A tryptophan on a β-strand marks this site on a PilZ domain-containing protein, with a second tryptophan and arginine-bearing loops nearby. The binder is a nanobody, numbered sequentially along its chain, as is the target. Structures and outcomes alike come from computation, and no experiment has confirmed them.

Target sequence: MHIGQDTQQRDDRRAHRKSVESTEPVINVITGLSMGHIGNMSRTGVMLIGATRPDSNAIYQIILPLPLKNGTTLNIEVGVQEQWHDQAASTDQYWVGYRIVAISDEDHARLQNWLELPE

Starting nanobody: QVQLVESGGGLVQAGGSLRLSCAASGYTLSNDPVGWFRQAPGKEREGVAAMVGGDSKTLYADSVKGRFTISRDKGKNTVYLQMDSLKPEDTATYYCAAYYLSDEVPAFRQWGQGTQVTVSS

Predicted structure:
Amino acid sequence: MHIGQDTQQRDDRRAHRKSVESTEPVINVITGLSMGHIGNMSRTGVMLIGATRPDSNAIYQIILPLPLKNGTTLNIEVGVQEQWHDQAASTDQYWVGYRIVAISDEDHARLQNWLELPE
Amino acid sequence: QVQLVESGGGLVQAGGSLRLSCAASGYTLSNDPVGWFRQAPGKEREGVAAMVGGDSKTLYADSVKGRFTISRDKGKNTVYLQMDSLKPEDTATYYCAAYYLSDEVPAFRQWGQGTQVTVSS
């Protein structure tokens, strides 16, 4: 209802998302296969970079490896739905935008805390 | 609200150079993924160059490697495509794309309006 007004009041859009340099694989929980790696991440969405074209509007259960400064990762599990995909620059690389549609309360808190850490 | 405006296109002879610019407003690009695409008449839009995670990870289509360079100026909120050694087959409308996320708008892709590049033989 007040999304536009809240967006104006919280006009630090960069503090609510991170670009991720790590190439740790994002794992499809059902198949066990990589869906690529994280390009950027927010509280509500994630962009993946990988070789596999997703199905449009498909829902996947995935494990996201959120990098920490100490060199380890914080793994969270989310359900995501494909929003768009592009074949960027080469025939074997897809960029895919996903909306988060399911996340546990525990992992939601972990994600929120991670987003507030310095890049 | 987010807008991308391409500029710098035009007519150039084969072997020439152009620099395309893509200025963003309503959104700070920073380290977000960005890309350049092109579409010639009667063909599908194809990826030409892309930049992921700051300035260190760039990708190029095989047809432009060694001739085109993508870069960004974070201070000007602008992405560039330096195009050298242009060939007639580079003739196309060039589009930039930005890929951004926010708490309010998950997984959004924004296109610019395009700028025409015509390379004469």

Each candidate swaps nanobody residues and is compared with the reference, the best design so far.

## Positions 33 and 102

Q: What happens with leucine in place of Pro33 in CDR1 and threonine in place of Ser102 in CDR3?

A: The pair is predicted to be deleterious. Pro33 rests against target Asn40, Met47 and Trp95, whereas leucine keeps only Met47, and the pose shifts. Thr102 preserves the backbone hydrogen bond to target Thr44, so the lost packing is the likelier cause.

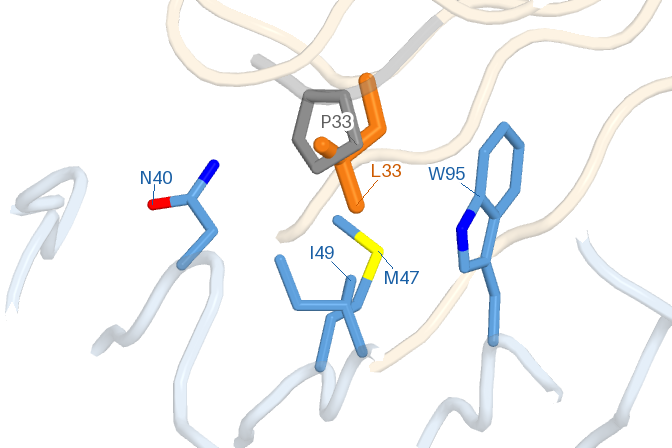
Leucine (orange) in place of Pro33 (gray), with target Asn40, Met47 and Trp95 (blue). Only one of the repeated predictions is pictured each time, with dashes for its possible hydrogen bonds; only those that persist from model to model count as bonds in the text.

## Position 107

Q: How does phenylalanine in place of Ala107, in CDR3, fare?

A: It underperforms badly in silico. Alanine lies against target Gln83, Gly97 and Tyr98 and hydrogen-bonds to Trp84 through its backbone. The ring reaches target Gly45, Val46 and Met47 but gives up that bond, perhaps by lifting the loop.

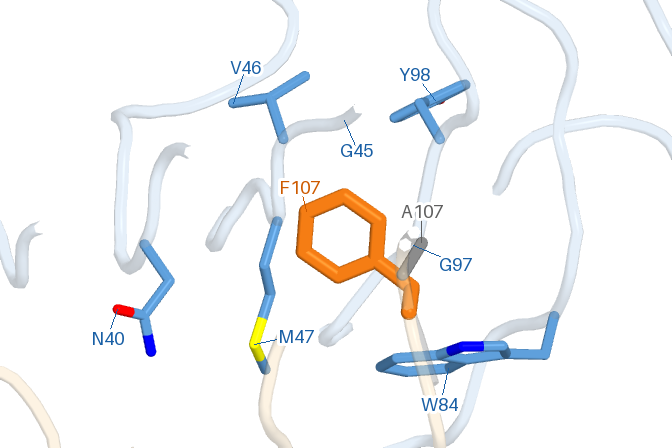
Phenylalanine in place of Ala107, with target Val46, Met47 and Trp84.

## Positions 105 and 106

Q: What about aspartate in place of Val105 and glycine in place of Pro106, both in CDR3?

A: This candidate is predicted to bind better and becomes the reference. Valine has no lasting contact, and proline leans on target Thr44 and Arg99. Both new residues make backbone hydrogen bonds to Thr44, and Asp105 also bonds to target Gln83. Glycine's flexibility may let the loop settle closer, though neither swap is tested alone.

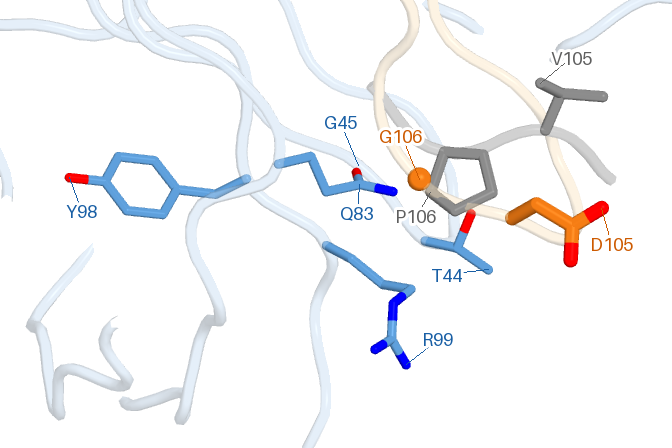
Aspartate and glycine in place of Val105 and Pro106, with target Thr44, Gln83 and Arg99.

## Positions 50 and 106

Q: What follows from proline in place of Ala50 in CDR2 and serine in place of Gly106?

A: Predicted binding is much weaker. Proline adds target Ala88 and Ala89 to alanine's contact with Trp95, while serine still bonds to target Thr44 and touches Arg99. However, framework Ala61 loses its backbone bond to target Ala89, and binder Asp55 approaches the like-charged target Glu21, which may outweigh the gains.

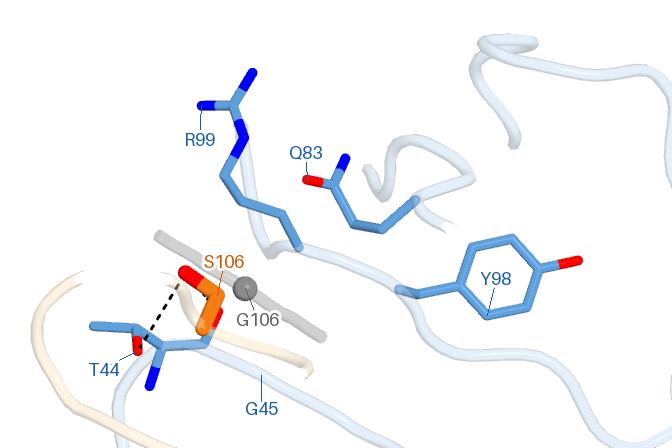
Serine in place of Gly106, with target Thr44 and Arg99.

## Positions 104 and 106

Q: How does CDR3 take tyrosine in place of both Glu104 and Gly106?

A: The candidate underperforms by a wide margin in silico. Glu104 only grazes target Thr44, and Tyr104 finds no stable partner. Tyr106 trades glycine's backbone bond for packing against target Thr44 and Arg99. The pose moves, suggesting too much bulk for this turn.

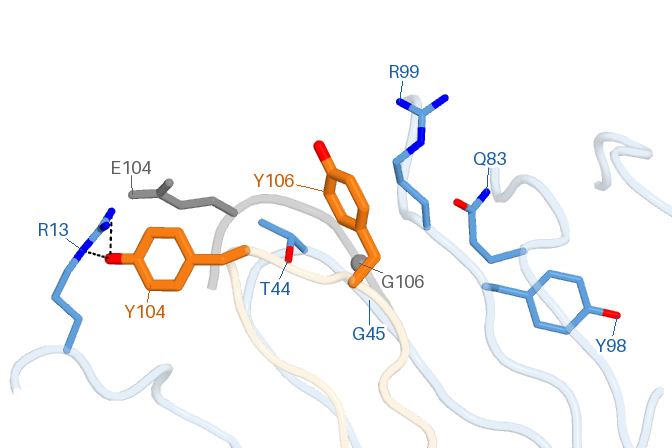
Tyrosines in place of Glu104 and Gly106, with target Thr44 and Arg99.

## Position 107 beside glycine

Q: With Gly106 next door, what does phenylalanine in place of Ala107 do?

A: It is predicted to be strongly deleterious. The ring meets target Asn40, Gly45 and Val46 and keeps the backbone bond to Trp84, but loses the one to Gln83. The nanobody shifts, and its Pro33 leaves target Trp95.

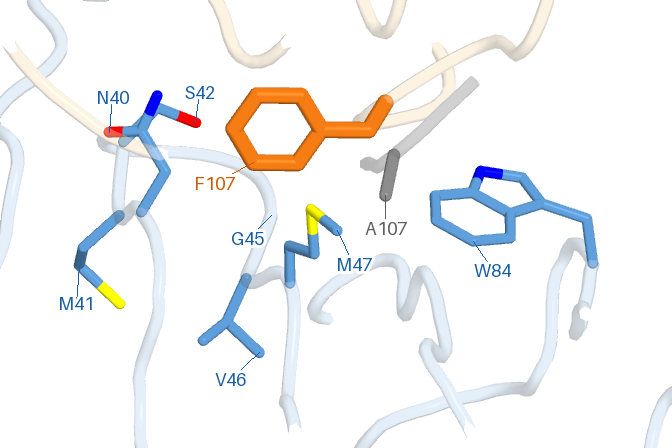
Phenylalanine in place of Ala107, with target Asn40, Gly45 and Val46.

## Positions 32 and 50

Q: What comes of tyrosine in place of Asp32 in CDR1 and valine in place of Ala50?

A: The pair is predicted to bind far worse. Tyrosine still touches target Arg17 but, being uncharged, cannot keep aspartate's salt bridge. Valine contacts target Ala88 instead of Trp95. Either change could be responsible.

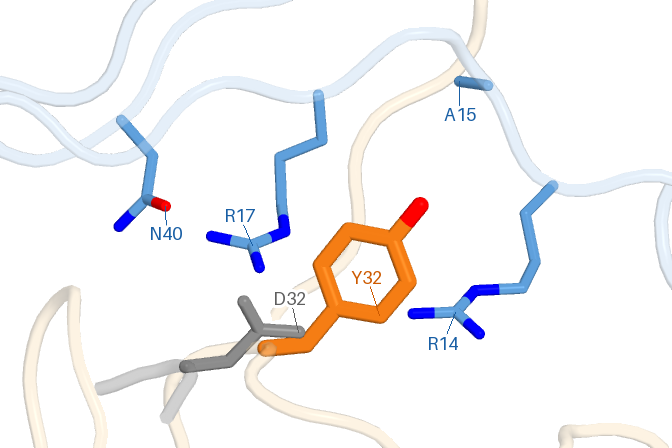
Tyrosine in place of Asp32, with target Arg17.

## Positions 52 and 104

Q: And arginine in place of Val52 in CDR2, with aspartate in place of Glu104?

A: Together they outperform the reference in silico and are carried forward. Arginine keeps valine's contact with target Trp95 and extends to Ile49, plausibly using its long hydrocarbon stem. Asp104 turns a glancing contact with target Thr44 into a backbone hydrogen bond. The credit cannot be divided.

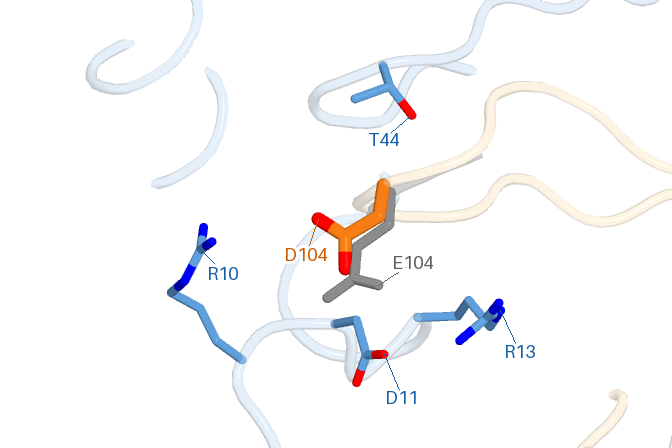
Aspartate in place of Glu104, with target Arg13 and Thr44.

## Position 107 with Arg52 and Asp104

Q: In this new setting, how does phenylalanine in place of Ala107 behave?

A: It is predicted to bind much more weakly. It retains alanine's contacts with target Gln83 and Gly97 and adds Asn40, Val46, Met47 and Trp84. Binder Ser102 loses its backbone bond to target Ser42, but the contacts alone hardly explain so large a drop.

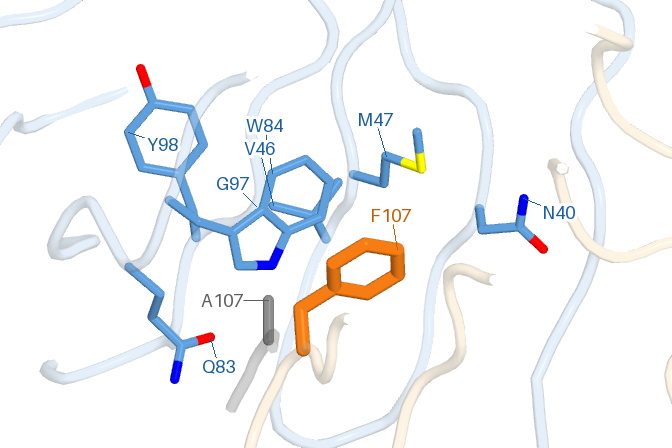
Phenylalanine in place of Ala107, with target Val46, Met47 and Trp84.

## Positions 107 and 108

Q: What if phenylalanine in place of Ala107 comes with glutamine in place of Phe108?

A: The combination is predicted to be highly deleterious. Phe107 again reaches target Val46 and Met47, while Gln108 lacks its predecessor's backbone bond to target Trp84. Binder Leu101 loses target Asn40, Met41 and Gly45, as though crowded out.

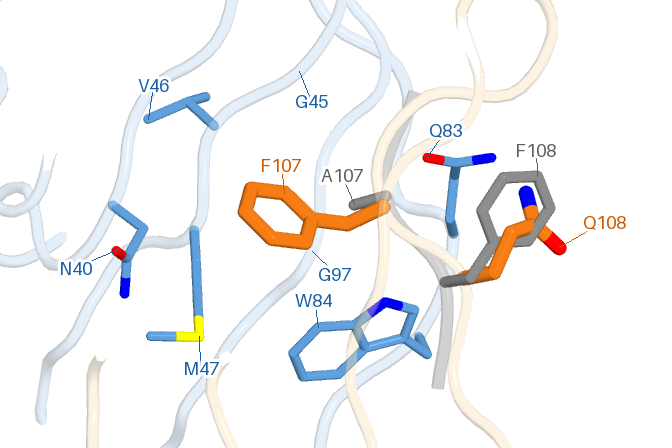
Phenylalanine and glutamine in place of Ala107 and Phe108, with target Asn40, Met47 and Trp84.

## Position 99

Q: What is the effect of methionine in place of Tyr99, in CDR3?

A: It heavily underperforms in silico. Tyrosine nestles against target Trp84, Asp86 and Trp95 and hydrogen-bonds to Asp86. Methionine, with neither ring nor hydroxyl, touches only target Met47, and the pose shifts.

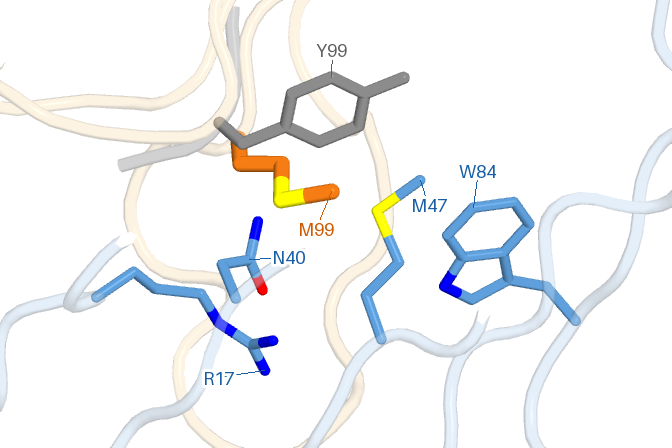
Methionine in place of Tyr99, with target Met47 and Trp84 and the old binder overlaid on the new pose.

## Positions 32 and 106

Q: How do asparagine in place of Asp32 and aspartate in place of Gly106 fare?

A: They are predicted to bind far more weakly. Asn32 bonds to target Asn40 and abandons the Arg17 salt bridge. Asp106 gains a salt bridge with target Arg99 but loses glycine's bond to Thr44, and binder Ser102, Asp103 and Asp105 also shed backbone bonds. The new charge pair apparently cannot compensate.

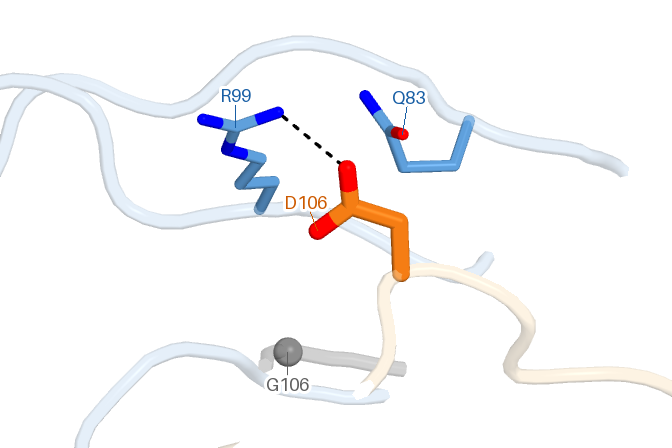
Aspartate in place of Gly106, with target Gln83 and Arg99 and the old binder overlaid on the new pose.

## An amide at position 99

Q: What happens with asparagine in place of Tyr99?

A: A large loss in binding is predicted. Tyrosine's contacts with target Trp84, Asp86 and Trp95 vanish, and the nanobody adopts a different pose where asparagine just brushes target Arg17. Together with the methionine result, this suggests that tyrosine anchors the interface.

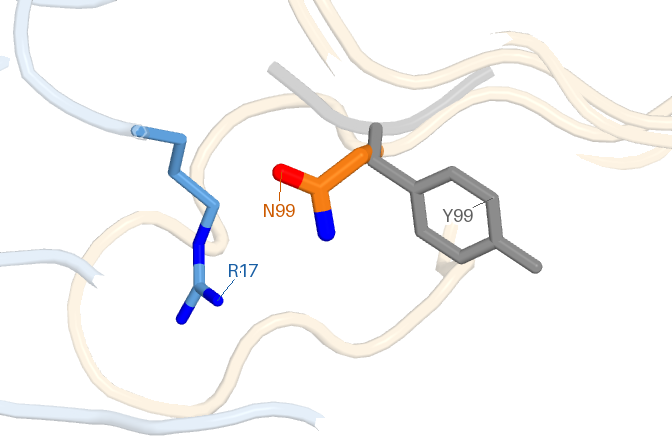
Asparagine in place of Tyr99, with target Arg17 and the old binder overlaid on the new pose.

## A branched chain at position 107

Q: What does isoleucine in place of Ala107 bring?

A: It is predicted to bind much worse. Isoleucine leaves target Gln83 and Gly97 for Gly45, Val46, Met47 and Trp84. Binder Tyr99 stops packing against target Asp86, and Asp105 loses its bond to target Thr44. As with phenylalanine, extra bulk seems to disturb the rest of the loop.

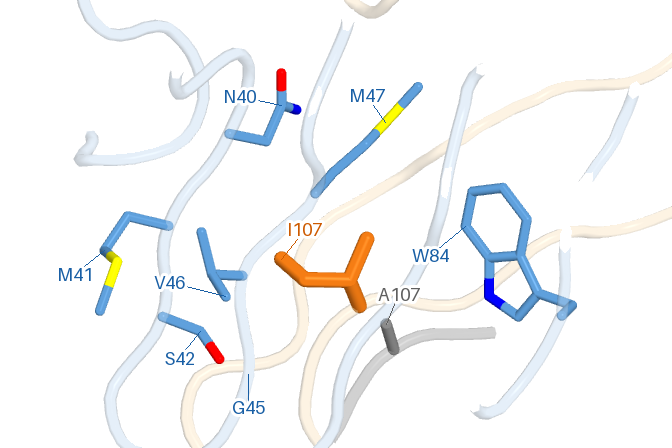
Isoleucine in place of Ala107, with target Val46, Met47 and Trp84.

## Position 55

Q: How about isoleucine in place of Asp55, in CDR2?

A: This swap is predicted to be beneficial and joins the reference. Aspartate sits at the fringe of target Glu21, and isoleucine has no persistent contact. Binder Lys57 now forms a salt bridge with Glu21, and Leu59 meets target Gln93. Removing a repelling charge probably matters more than isoleucine itself.

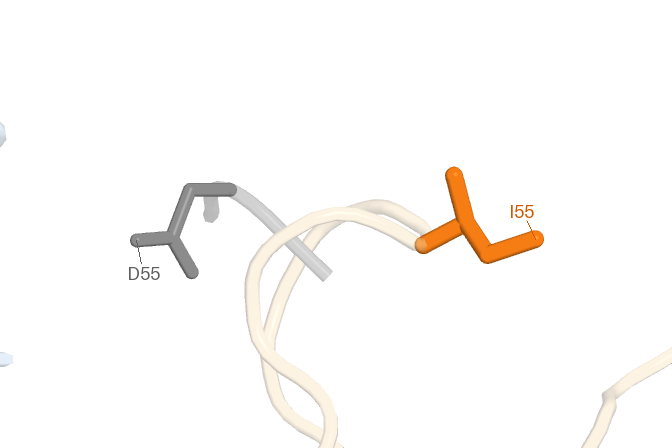
Isoleucine in place of Asp55, with the old binder overlaid on the new pose and no target residue near enough to draw.

## Positions 107 and 108 with Ile55

Q: What results from valine in place of Ala107 and lysine in place of Phe108?

A: The pair strongly underperforms in silico. Valine exchanges target Gly97 for Gly45, Val46, Met47 and Trp84, while lysine loses the backbone bond that Phe108 makes to Trp84. The pose shifts, breaking the salt bridge between binder Asp32 and target Arg17.

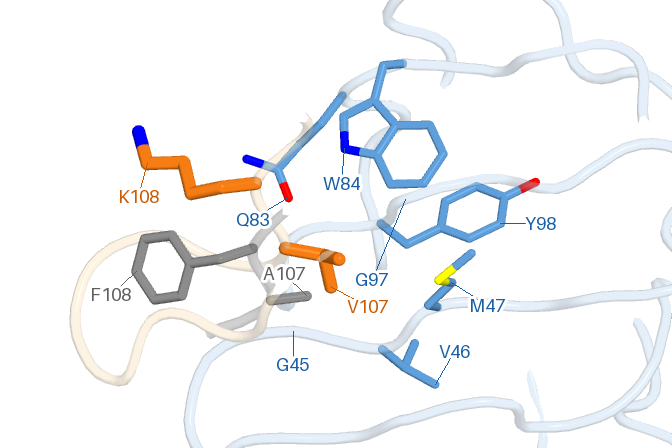
Valine and lysine in place of Ala107 and Phe108, with target Val46, Met47 and Trp84.

## Positions 32 and 103

Q: What about glutamine in place of Asp32 and leucine in place of Asp103, in CDR3?

A: The candidate is predicted to bind far worse. Gln32 trades the salt bridge with target Arg17 for a hydrogen bond to Asn40. Leu103 touches target Gln8 and Arg17 but loses aspartate's bonds to His16 and Thr44. Removing both acids likely suits this arginine-rich patch poorly.

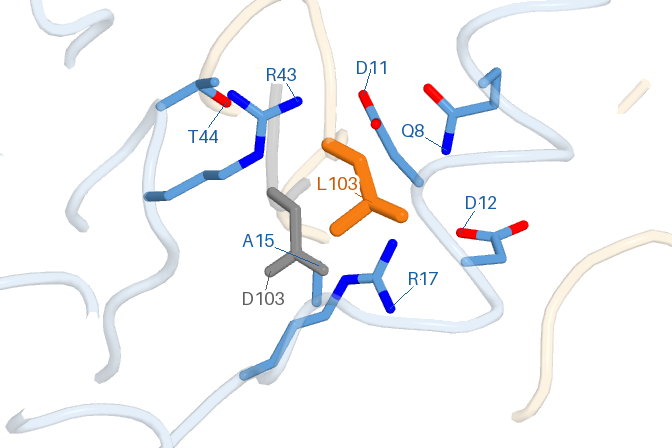
Leucine in place of Asp103, with target Gln8, Arg17 and Thr44.

## What the target wants

The best design carries Arg52, Ile55, Asp104, Asp105 and Gly106. It is predicted to bind far better than the starting nanobody, with a confidently modelled interface.

Final nanobody: QVQLVESGGGLVQAGGSLRLSCAASGYTLSNDPVGWFRQAPGKEREGVAAMRGGISKTLYADSVKGRFTISRDKGKNTVYLQMDSLKPEDTATYYCAAYYLSDDDGAFRQWGQGTQVTVSS

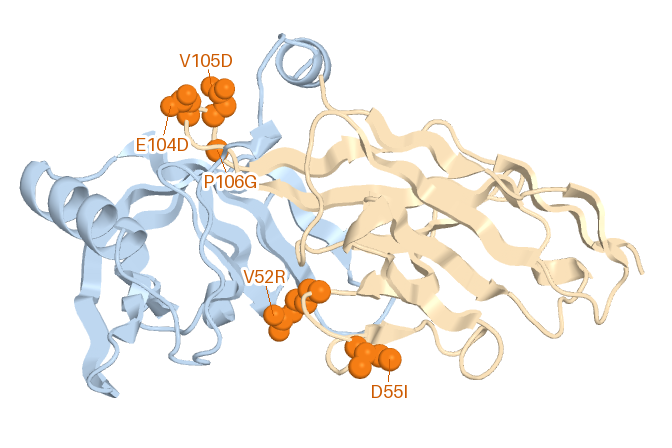
The final complex, with the target pale blue, the binder pale orange and side chains that differ from the start as orange spheres.

The predictions favor tyrosine at binder position 99, against target Trp84, Asp86 and Trp95, with Pro33, Ala50 and Arg52 also covering Trp95. Binder Leu101 packs around target Asn40, and Arg109 pairs with target Asp86.

They also favor a compact, acidic CDR3 turn, with binder residues 102 to 106 making backbone bonds to target Thr44 and Asp104 pairing with target Arg43. Glycine at 106 and aspartate at 32, facing target Arg17, look worth keeping, although their replacements always come with a second swap.

The things to avoid are side chains larger than alanine at binder position 107, loss of Tyr99, and a negative charge at 55 near target Glu21. In these predictions, extra packing is a poor trade when it disturbs the loop's backbone bonds.